The target is the UPF0303 protein CLV28_1370 from Actinomycetes, or possibly one domain of it, and the binder is a 93-residue minibinder.

Target sequence: MPAPEPQTLEHVENELRELTFTTFTHEDAWRLGCLLVEMATEREHPVAIDVRRGHQQVFHAALEGSTPDNDSWIVRKVRVVERFGAASYVMNLRAQARGVSFTEWQQLPWQEYAAAGGAVPVVVEGVGPVGVVTVSGLRQEEDHALVVEAMRIHMAGEQD

Starting binder sequence: MSPEELEERRRRSIARAEEALREILRREYPELAGAARIEVQVEYYNNSPKFAQVVLYVRFYDADGRLLARGRFTADIDFPDDEVTATAPLSLA

Here is the predicted structure of the unmutated complex.
Amino acid sequence: MPAPEPQTLEHVENELRELTFTTFTHEDAWRLGCLLVEMATEREHPVAIDVRRGHQQVFHAALEGSTPDNDSWIVRKVRVVERFGAASYVMNLRAQARGVSFTEWQQLPWQEYAAAGGAVPVVVEGVGPVGVVTVSGLRQEEDHALVVEAMRIHMAGEQD
Amino acid sequence: MSPEELEERRRRSIARAEEALREILRREYPELAGAARIEVQVEYYNNSPKFAQVVLYVRFYDADGRLLARGRFTADIDFPDDEVTATAPLSLA
């Protein structure tokens, strides 16, 4: 039997704690975006992909089957990461643990904030959060998992 | 899609999720289906052109205002037909 899905708050928080970058330049952001495009294309995922460093959009791609709605979801997920310093899936799971909707819990408009998986802060050791990597187009847990997988692959490739 | 079309899709998706929950309540939890008051809080995730996920946080009260149960229900709604294609089990506390 495979291990439980990474959908419990504790599991997701532990998983993300291990994703600490040593550096995150524009080149890193571009390479990570290209990796996500490669992964999503191979799997035929109808997603939009966005990588931001600071307040600058360094990479954005809309793959076949994605729509302008996905761009709206990206912005709303990014706002959650920027406001709370946590992955959008973590905020979703925190709301779930509290038994209350995210928008009621935080008193925020649903039109502007989306606590749905798929946006993950880039945290640099000794610096803190410096960017956001976002996917929109799959189930929220799958959007989240794709970003995490890409981050792991990217970080492993830096050891060369 | 316009803001108006997105809001209409949201309303339809929520309505379908609520209908699915009522069907489950009638079948499996008749005491809760007959609760004097049912309060619902909604989370809506339309992250795909093909479907939405709707989460309903539900509280059931008797005629005296006592909390009978709290629940969490999740439904996937497929577009364009607004068909419920998957549900997570109703989680009660």

The site on the target combines helix residues, including N70, W73, Q96 and E104, with loops that carry G99 to S101, W110, A116 and G137 to R139. All structures and binding effects described here are computed, and none is measured in an experiment. Each mutant is compared with the parent sequence, meaning the best design up to that point.

## Mutant 1: position 86

What happens when the binder's fourth strand changes from A to Q at position 86?

Prediction: Predicted binding is essentially unchanged. The starting binder has no reliable placement on the target, and the longer, polar side chain does not give it one. The mutation is not kept.

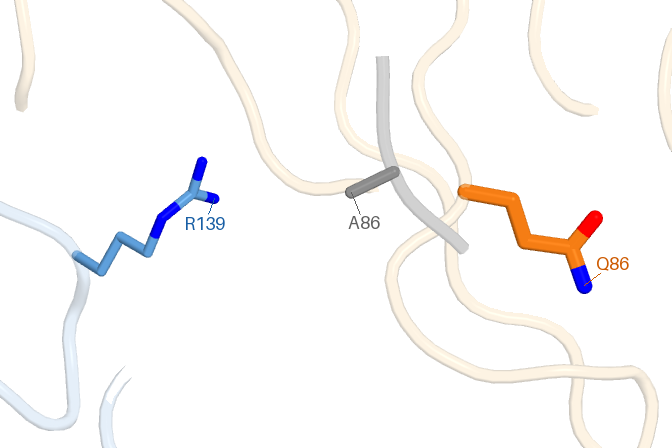
A to Q at position 86, with the old side chain in gray, the new one in orange and target residue R139 in blue. These views use one predicted model apiece and draw its polar contacts as dashes; the text follows the consensus of the predictions, so the two can differ.

## Mutant 2: position 41

How does Q to R at position 41, in the first strand, affect the binder?

Prediction: The mutation is predicted to impair binding. It adds length and a positive charge, but neither version docks convincingly, so no particular contact can be blamed.

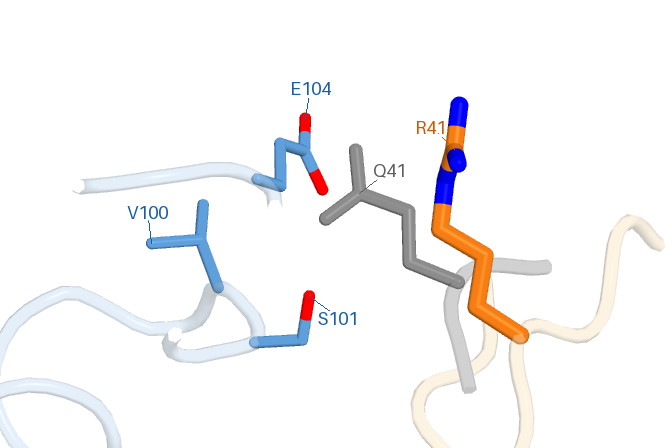
Q to R at position 41, shown with target V100, S101 and E104.

## Mutant 3: position 41

What about a hydrophobic residue there, Q to I at position 41?

Prediction: Predicted binding is reduced. Isoleucine suits strands but lacks glutamine's hydrogen-bonding amide. With the binder's placement still uncertain, the cause remains open, and Q41 stays.

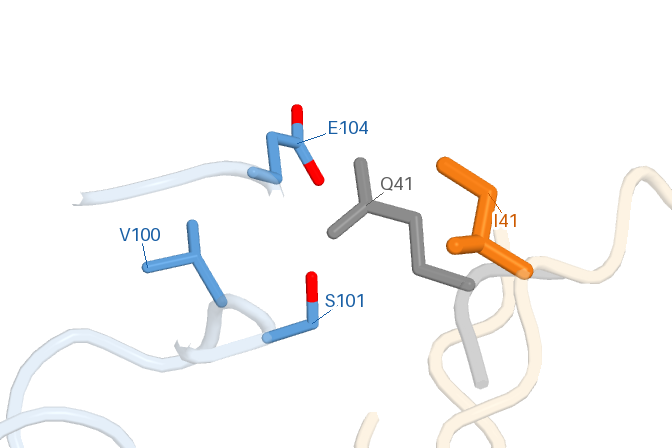
Q to I at position 41, shown with target V100, S101 and E104.

## Mutant 4: position 1

What follows from M to R at position 1, the binder's N-terminus?

Prediction: The mutant is about level with the parent sequence by the score. Exchanging a hydrophobic side chain for a charged one leaves the binding arrangement unresolved, and the methionine is retained.

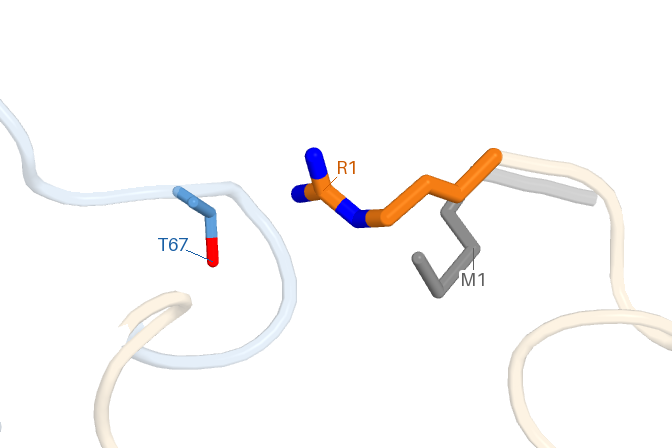
M to R at position 1 with target T67, the old binder superimposed on the new pose.

## Mutant 5: position 46

What does N to A at position 46 do in the loop after the first strand?

Prediction: Predicted binding is greatly improved. The binder now takes up a defined position, in which A46 rests against target W73 and hydrogen-bonds to it through the backbone. A small methyl group may let the loop approach the indole ring more closely than asparagine's polar amide allows. This mutant becomes the parent sequence.

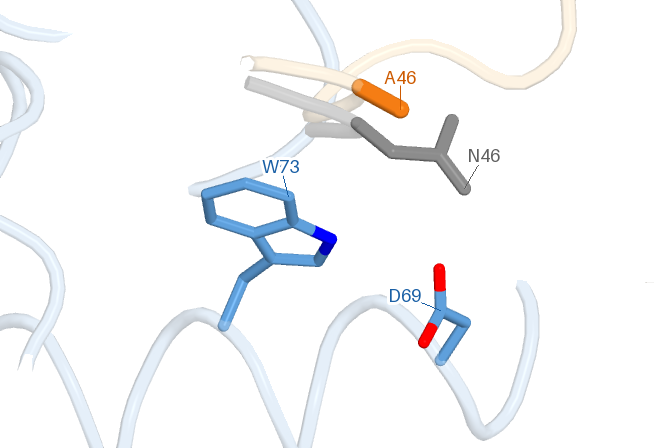
N to A at position 46, shown with target D69 and W73.

## Mutant 6: position 51

How does the binder respond to F to M at position 51, in the second strand?

Prediction: This change is predicted to weaken binding. F51 lies against target R139, whereas methionine only grazes it. A flat aromatic face probably suits arginine's guanidinium group better than a flexible chain does. Binder N47 and S48 gain hydrogen bonds to the backbone of target L138 and G137, respectively, but these do not make up the difference.

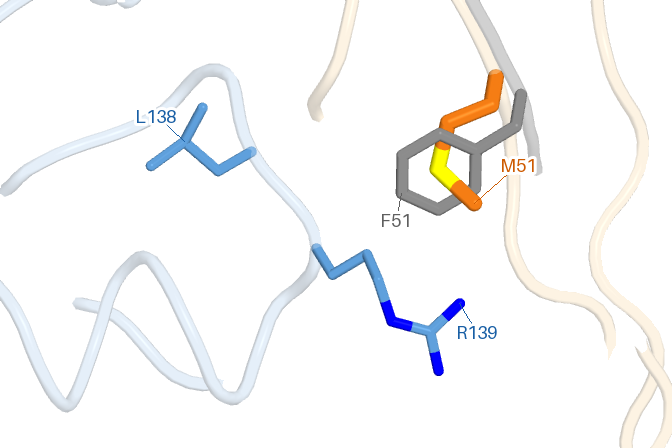
F to M at position 51, shown with target L138 and R139.

## Mutant 7: position 51

And if the mutation is F to D at position 51?

Prediction: Predicted binding is much weaker, and the binder no longer docks reliably. Aspartate might seem a natural partner for target R139, but it is short and costly to remove from water. Its charge apparently cannot replace the ring's broad contact, so F51 stays.

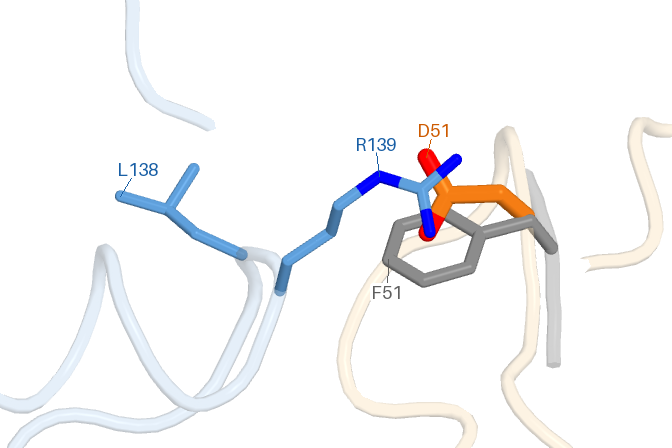
F to D at position 51, shown with target L138 and R139.

## Mutant 8: position 53

What is the effect of Q to E at position 53, further along the second strand?

Prediction: The mutation is predicted to strengthen binding. Q53 hydrogen-bonds to target Q140, while E53 only brushes target R139 and Q140, and binder N47 loses its contact with target W73. These contacts do not explain the gain, although attraction between the new negative charge and R139 is plausible. E53 joins A46 in the parent sequence.

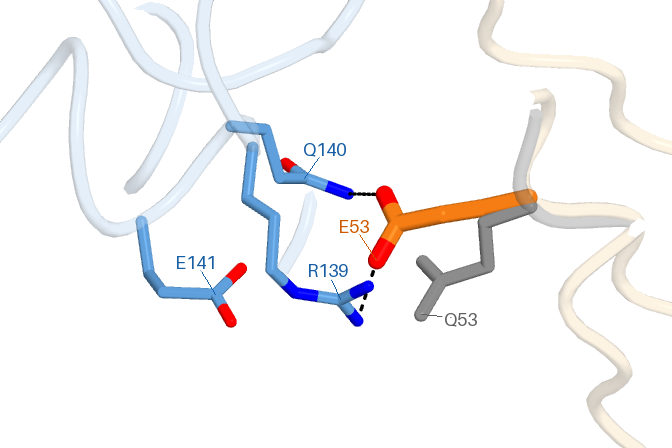
Q to E at position 53, shown with target R139, Q140 and E141.

## Mutant 9: position 10

What comes of R to Y at position 10, in the first helix?

Prediction: Predicted binding is sharply reduced. R10 lies against target W110, but tyrosine finds no lasting partner, and binder E43 also loses a hydrogen bond to target T103. Arginine's reach and positive charge probably suit the tryptophan face in a way that a rigid, neutral ring does not. R10 is retained.

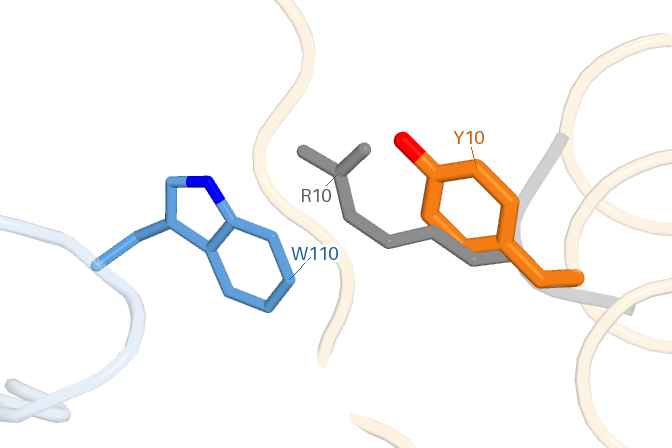
R to Y at position 10, shown with target W110.

## Mutant 10: position 53

How does E to H at position 53 compare with the parent sequence?

Prediction: It is far inferior by the score. Although E53 touches target R139 and Q140 only lightly, the histidine mutant has no dependable placement. Losing the negative charge near R139, or having to accommodate a ring, could be responsible. E53 stays.

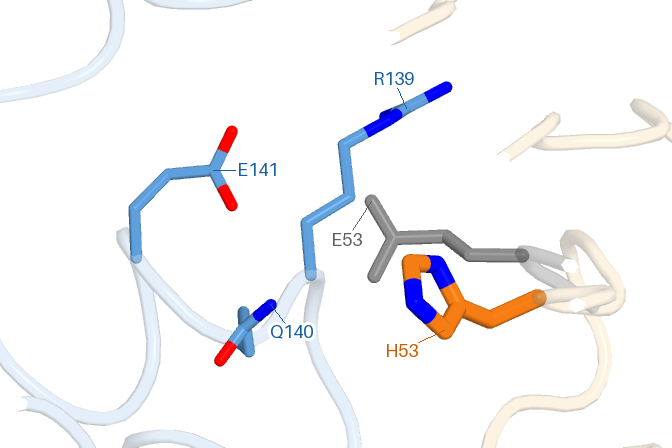
E to H at position 53, shown with target R139, Q140 and E141.

## Mutant 11: position 43

What happens with E to L at position 43, in the first strand?

Prediction: This mutation is predicted to impair binding severely. E43 sits against target S101 and hydrogen-bonds to the backbone of F102 and T103, as well as to the T103 side chain. Leucine's side chain can form none of these bonds, which likely explains why the complex loses its defined arrangement. E43 is kept.

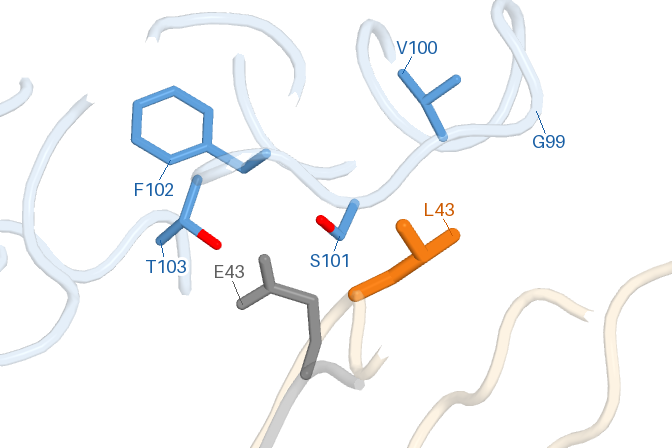
E to L at position 43 with target G99 to T103, the mutant superimposed on the earlier design's pose.

## Mutant 12: position 57

What does Y to H at position 57 do in the second strand?

Prediction: Predicted binding is greatly reduced, and the binder's position becomes uncertain. Y57 covers target G99, V100 and S101. The smaller, more polar histidine ring is probably a poor cover for this loop, and the parent sequence stands.

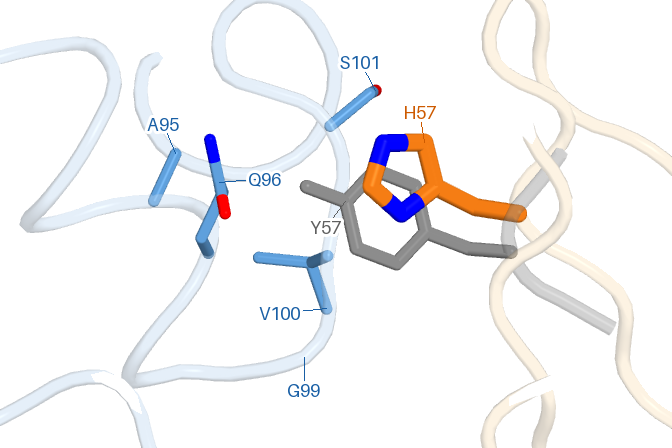
Y to H at position 57, shown with target A95, Q96, G99, V100 and S101.

## Mutant 13: position 86

How does A to V at position 86 fare?

Prediction: Predicted binding stays about the same. Neither residue makes a persistent contact with the target, consistent with a position outside the interface. Elsewhere, binder N47 gains contact with target G137 and binder E43 loses a hydrogen bond to target T103. The mutation is not carried forward.

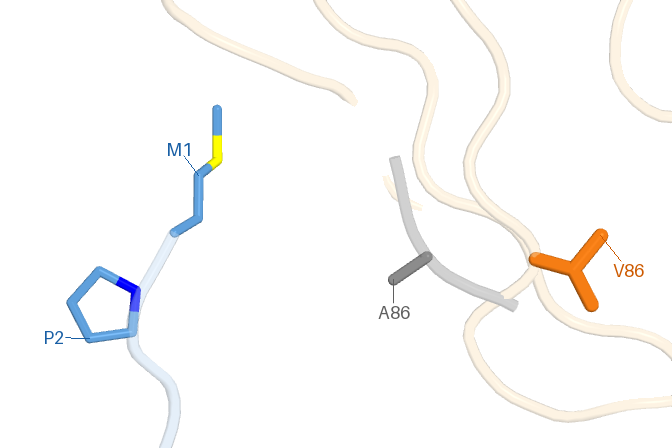
A to V at position 86, shown with target M1 and P2.

## Mutant 14: positions 41 and 45

What results from combining Q to S at position 41 with Y to L at position 45?

Prediction: Together they are predicted to improve binding. Q41 hydrogen-bonds to the backbone of target S101 and leans on E104. The shorter S41 keeps that backbone bond, adds hydrogen bonds to the side chains of target S101 and E104, and contacts V100.

L45 preserves the contact that Y45 makes with target A116, but gives up its contact with W73 and its hydrogen bond to N92. Binder Y44 and A46 gain packing against W73. Meanwhile, binder E43 loses both hydrogen bonds to target T103, and binder N47 loses one to target S136.

The serine's new bonds or the rearrangement around W73 may outweigh these losses, but neither mutation is tested alone. Both enter the parent sequence.

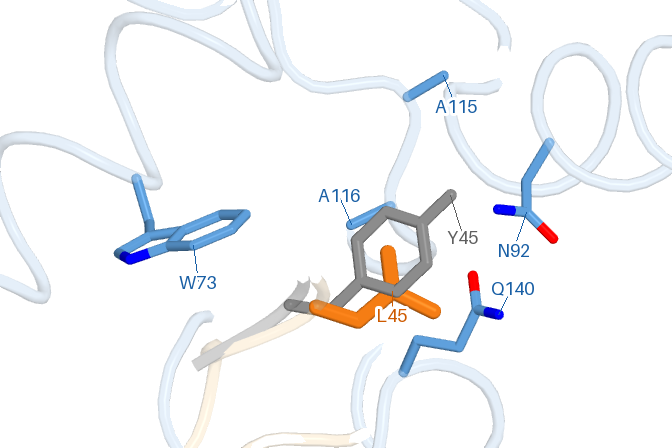
Y to L at position 45, shown with target W73, N92, A115, A116 and Q140.

## Mutant 15: positions 5 and 72

What happens when E to R at position 5 accompanies R to L at position 72?

Prediction: Predicted binding is weaker. Position 5, in the first helix, has no sustained target contact either way. In the third strand, R72 rests against target Q96, which the shorter leucine hardly reaches. That loss may matter more than a new hydrogen bond from binder R59 to the backbone of target R98, though the charge reversal at position 5 could also contribute. Neither mutation is kept.

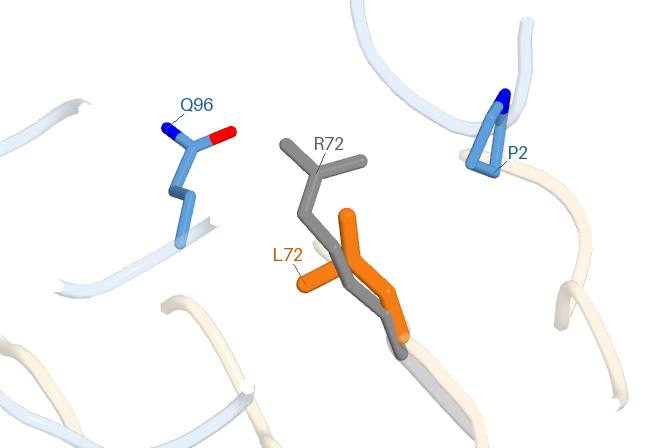
R to L at position 72, shown with target P2 and Q96.

## Mutant 16: position 57

With S41 and L45 now in place, what does Y to H at position 57 do?

Prediction: It is again predicted to weaken binding greatly. This time the binder stays docked, which makes the loss easier to read. Y57 spans target Q96, G99, V100 and S101, whereas H57 contacts only S101. Binder S48 also comes away from target L138. The repeated result suggests that tyrosine's larger surface matters here, and Y57 remains.

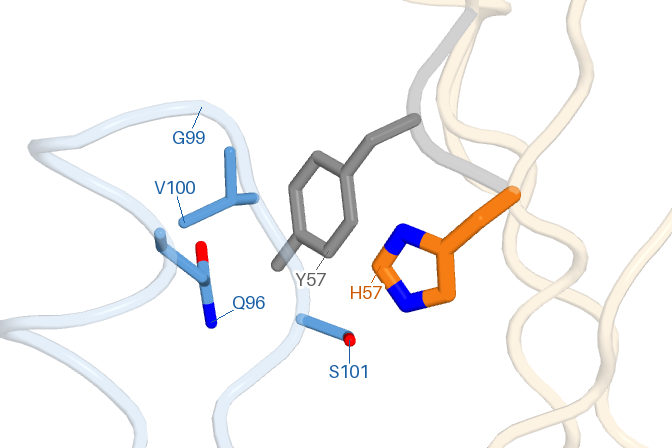
Y to H at position 57, shown with target Q96, G99, V100 and S101.

## Mutant 17: positions 41 and 42

What is the outcome of S to R at position 41 together with V to H at position 42?

Prediction: The pair is far inferior by the score and is not retained. In the parent sequence, S41 hydrogen-bonds to target S101 and E104 while V42 just skims S101; the mutant has no trustworthy placement. Arginine may fit poorly despite the nearby acidic E104, in line with mutant 2, but the histidine's effect cannot be separated out.

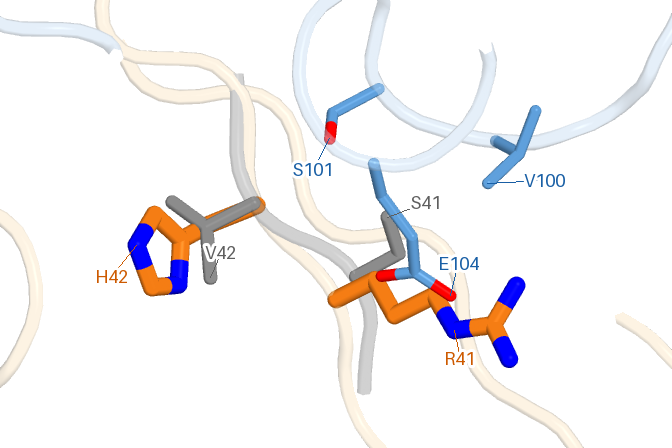
S to R at position 41 and V to H at position 42 with target V100, S101 and E104, the mutant superimposed on the earlier design's pose.

## Mutant 18: positions 10 and 51

How does the binder fare with R to Y at position 10 plus F to W at position 51?

Prediction: Predicted binding is much reduced. W51 keeps the contact with target R139 and adds L138, but Y10 again fails to hold target W110, and the binder shifts. Binder L6, E7 and A46 lose their packing against target D69, W110 and W73, respectively. In exchange, binder P49 meets target T67, and binder R59 forms a salt bridge with target E104.

Since Y10 alone carries a large predicted penalty in mutant 9, this result says little about tryptophan at position 51. Neither mutation is kept.

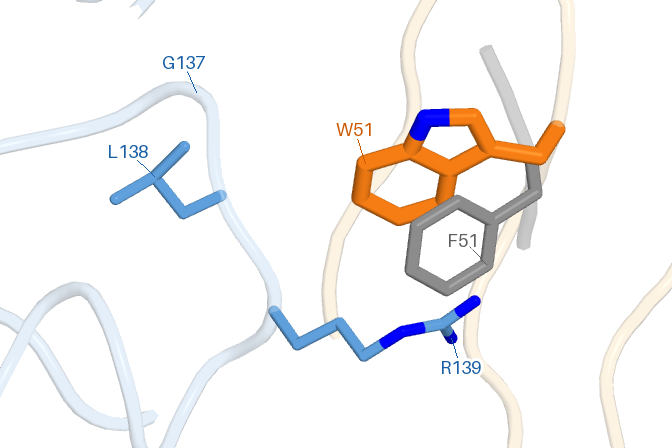
F to W at position 51, shown with target G137, L138 and R139.

## Which design comes out best?

Mutant 14 is the best overall, with a confidently modelled interface and much stronger predicted binding than the starting binder. It carries Q to S at position 41, Y to L at position 45, N to A at position 46 and Q to E at position 53.

Final binder sequence: MSPEELEERRRRSIARAEEALREILRREYPELAGAARIEVSVEYLANSPKFAEVVLYVRFYDADGRLLARGRFTADIDFPDDEVTATAPLSLA

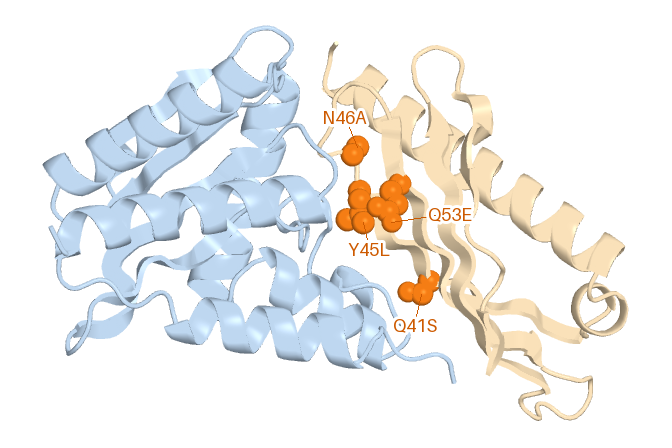
The whole final complex, with the target in pale blue, the binder in pale orange and the side chains that differ from the start as orange spheres.

## What does this target want from a binder?

The predictions favor a small residue at binder position 46, where alanine meets target W73 and gives the largest single gain. In the final model, binder Y44 also touches W73, L45 contacts target A116, and N47 hydrogen-bonds to target N70, K77 and G137.

Around target G99 to E104, they favor hydrogen-bonding side chains beside a broad aromatic ring: serine at binder position 41 (tested only with L45), glutamate at 43 and tyrosine at 57. At target R139, they favor phenylalanine at 51 and an acid at 53. Binder E53 and D76 both form salt bridges with R139 in the final model, although E53 also lies near the like-charged target E141. Arginine is preferred at position 10 against target W110 and, less certainly, at 72 against target Q96.

The changes to avoid, according to the predictions, are tyrosine at 10, arginine or isoleucine at 41, leucine at 43, methionine or aspartate at 51, and histidine at 53 or 57.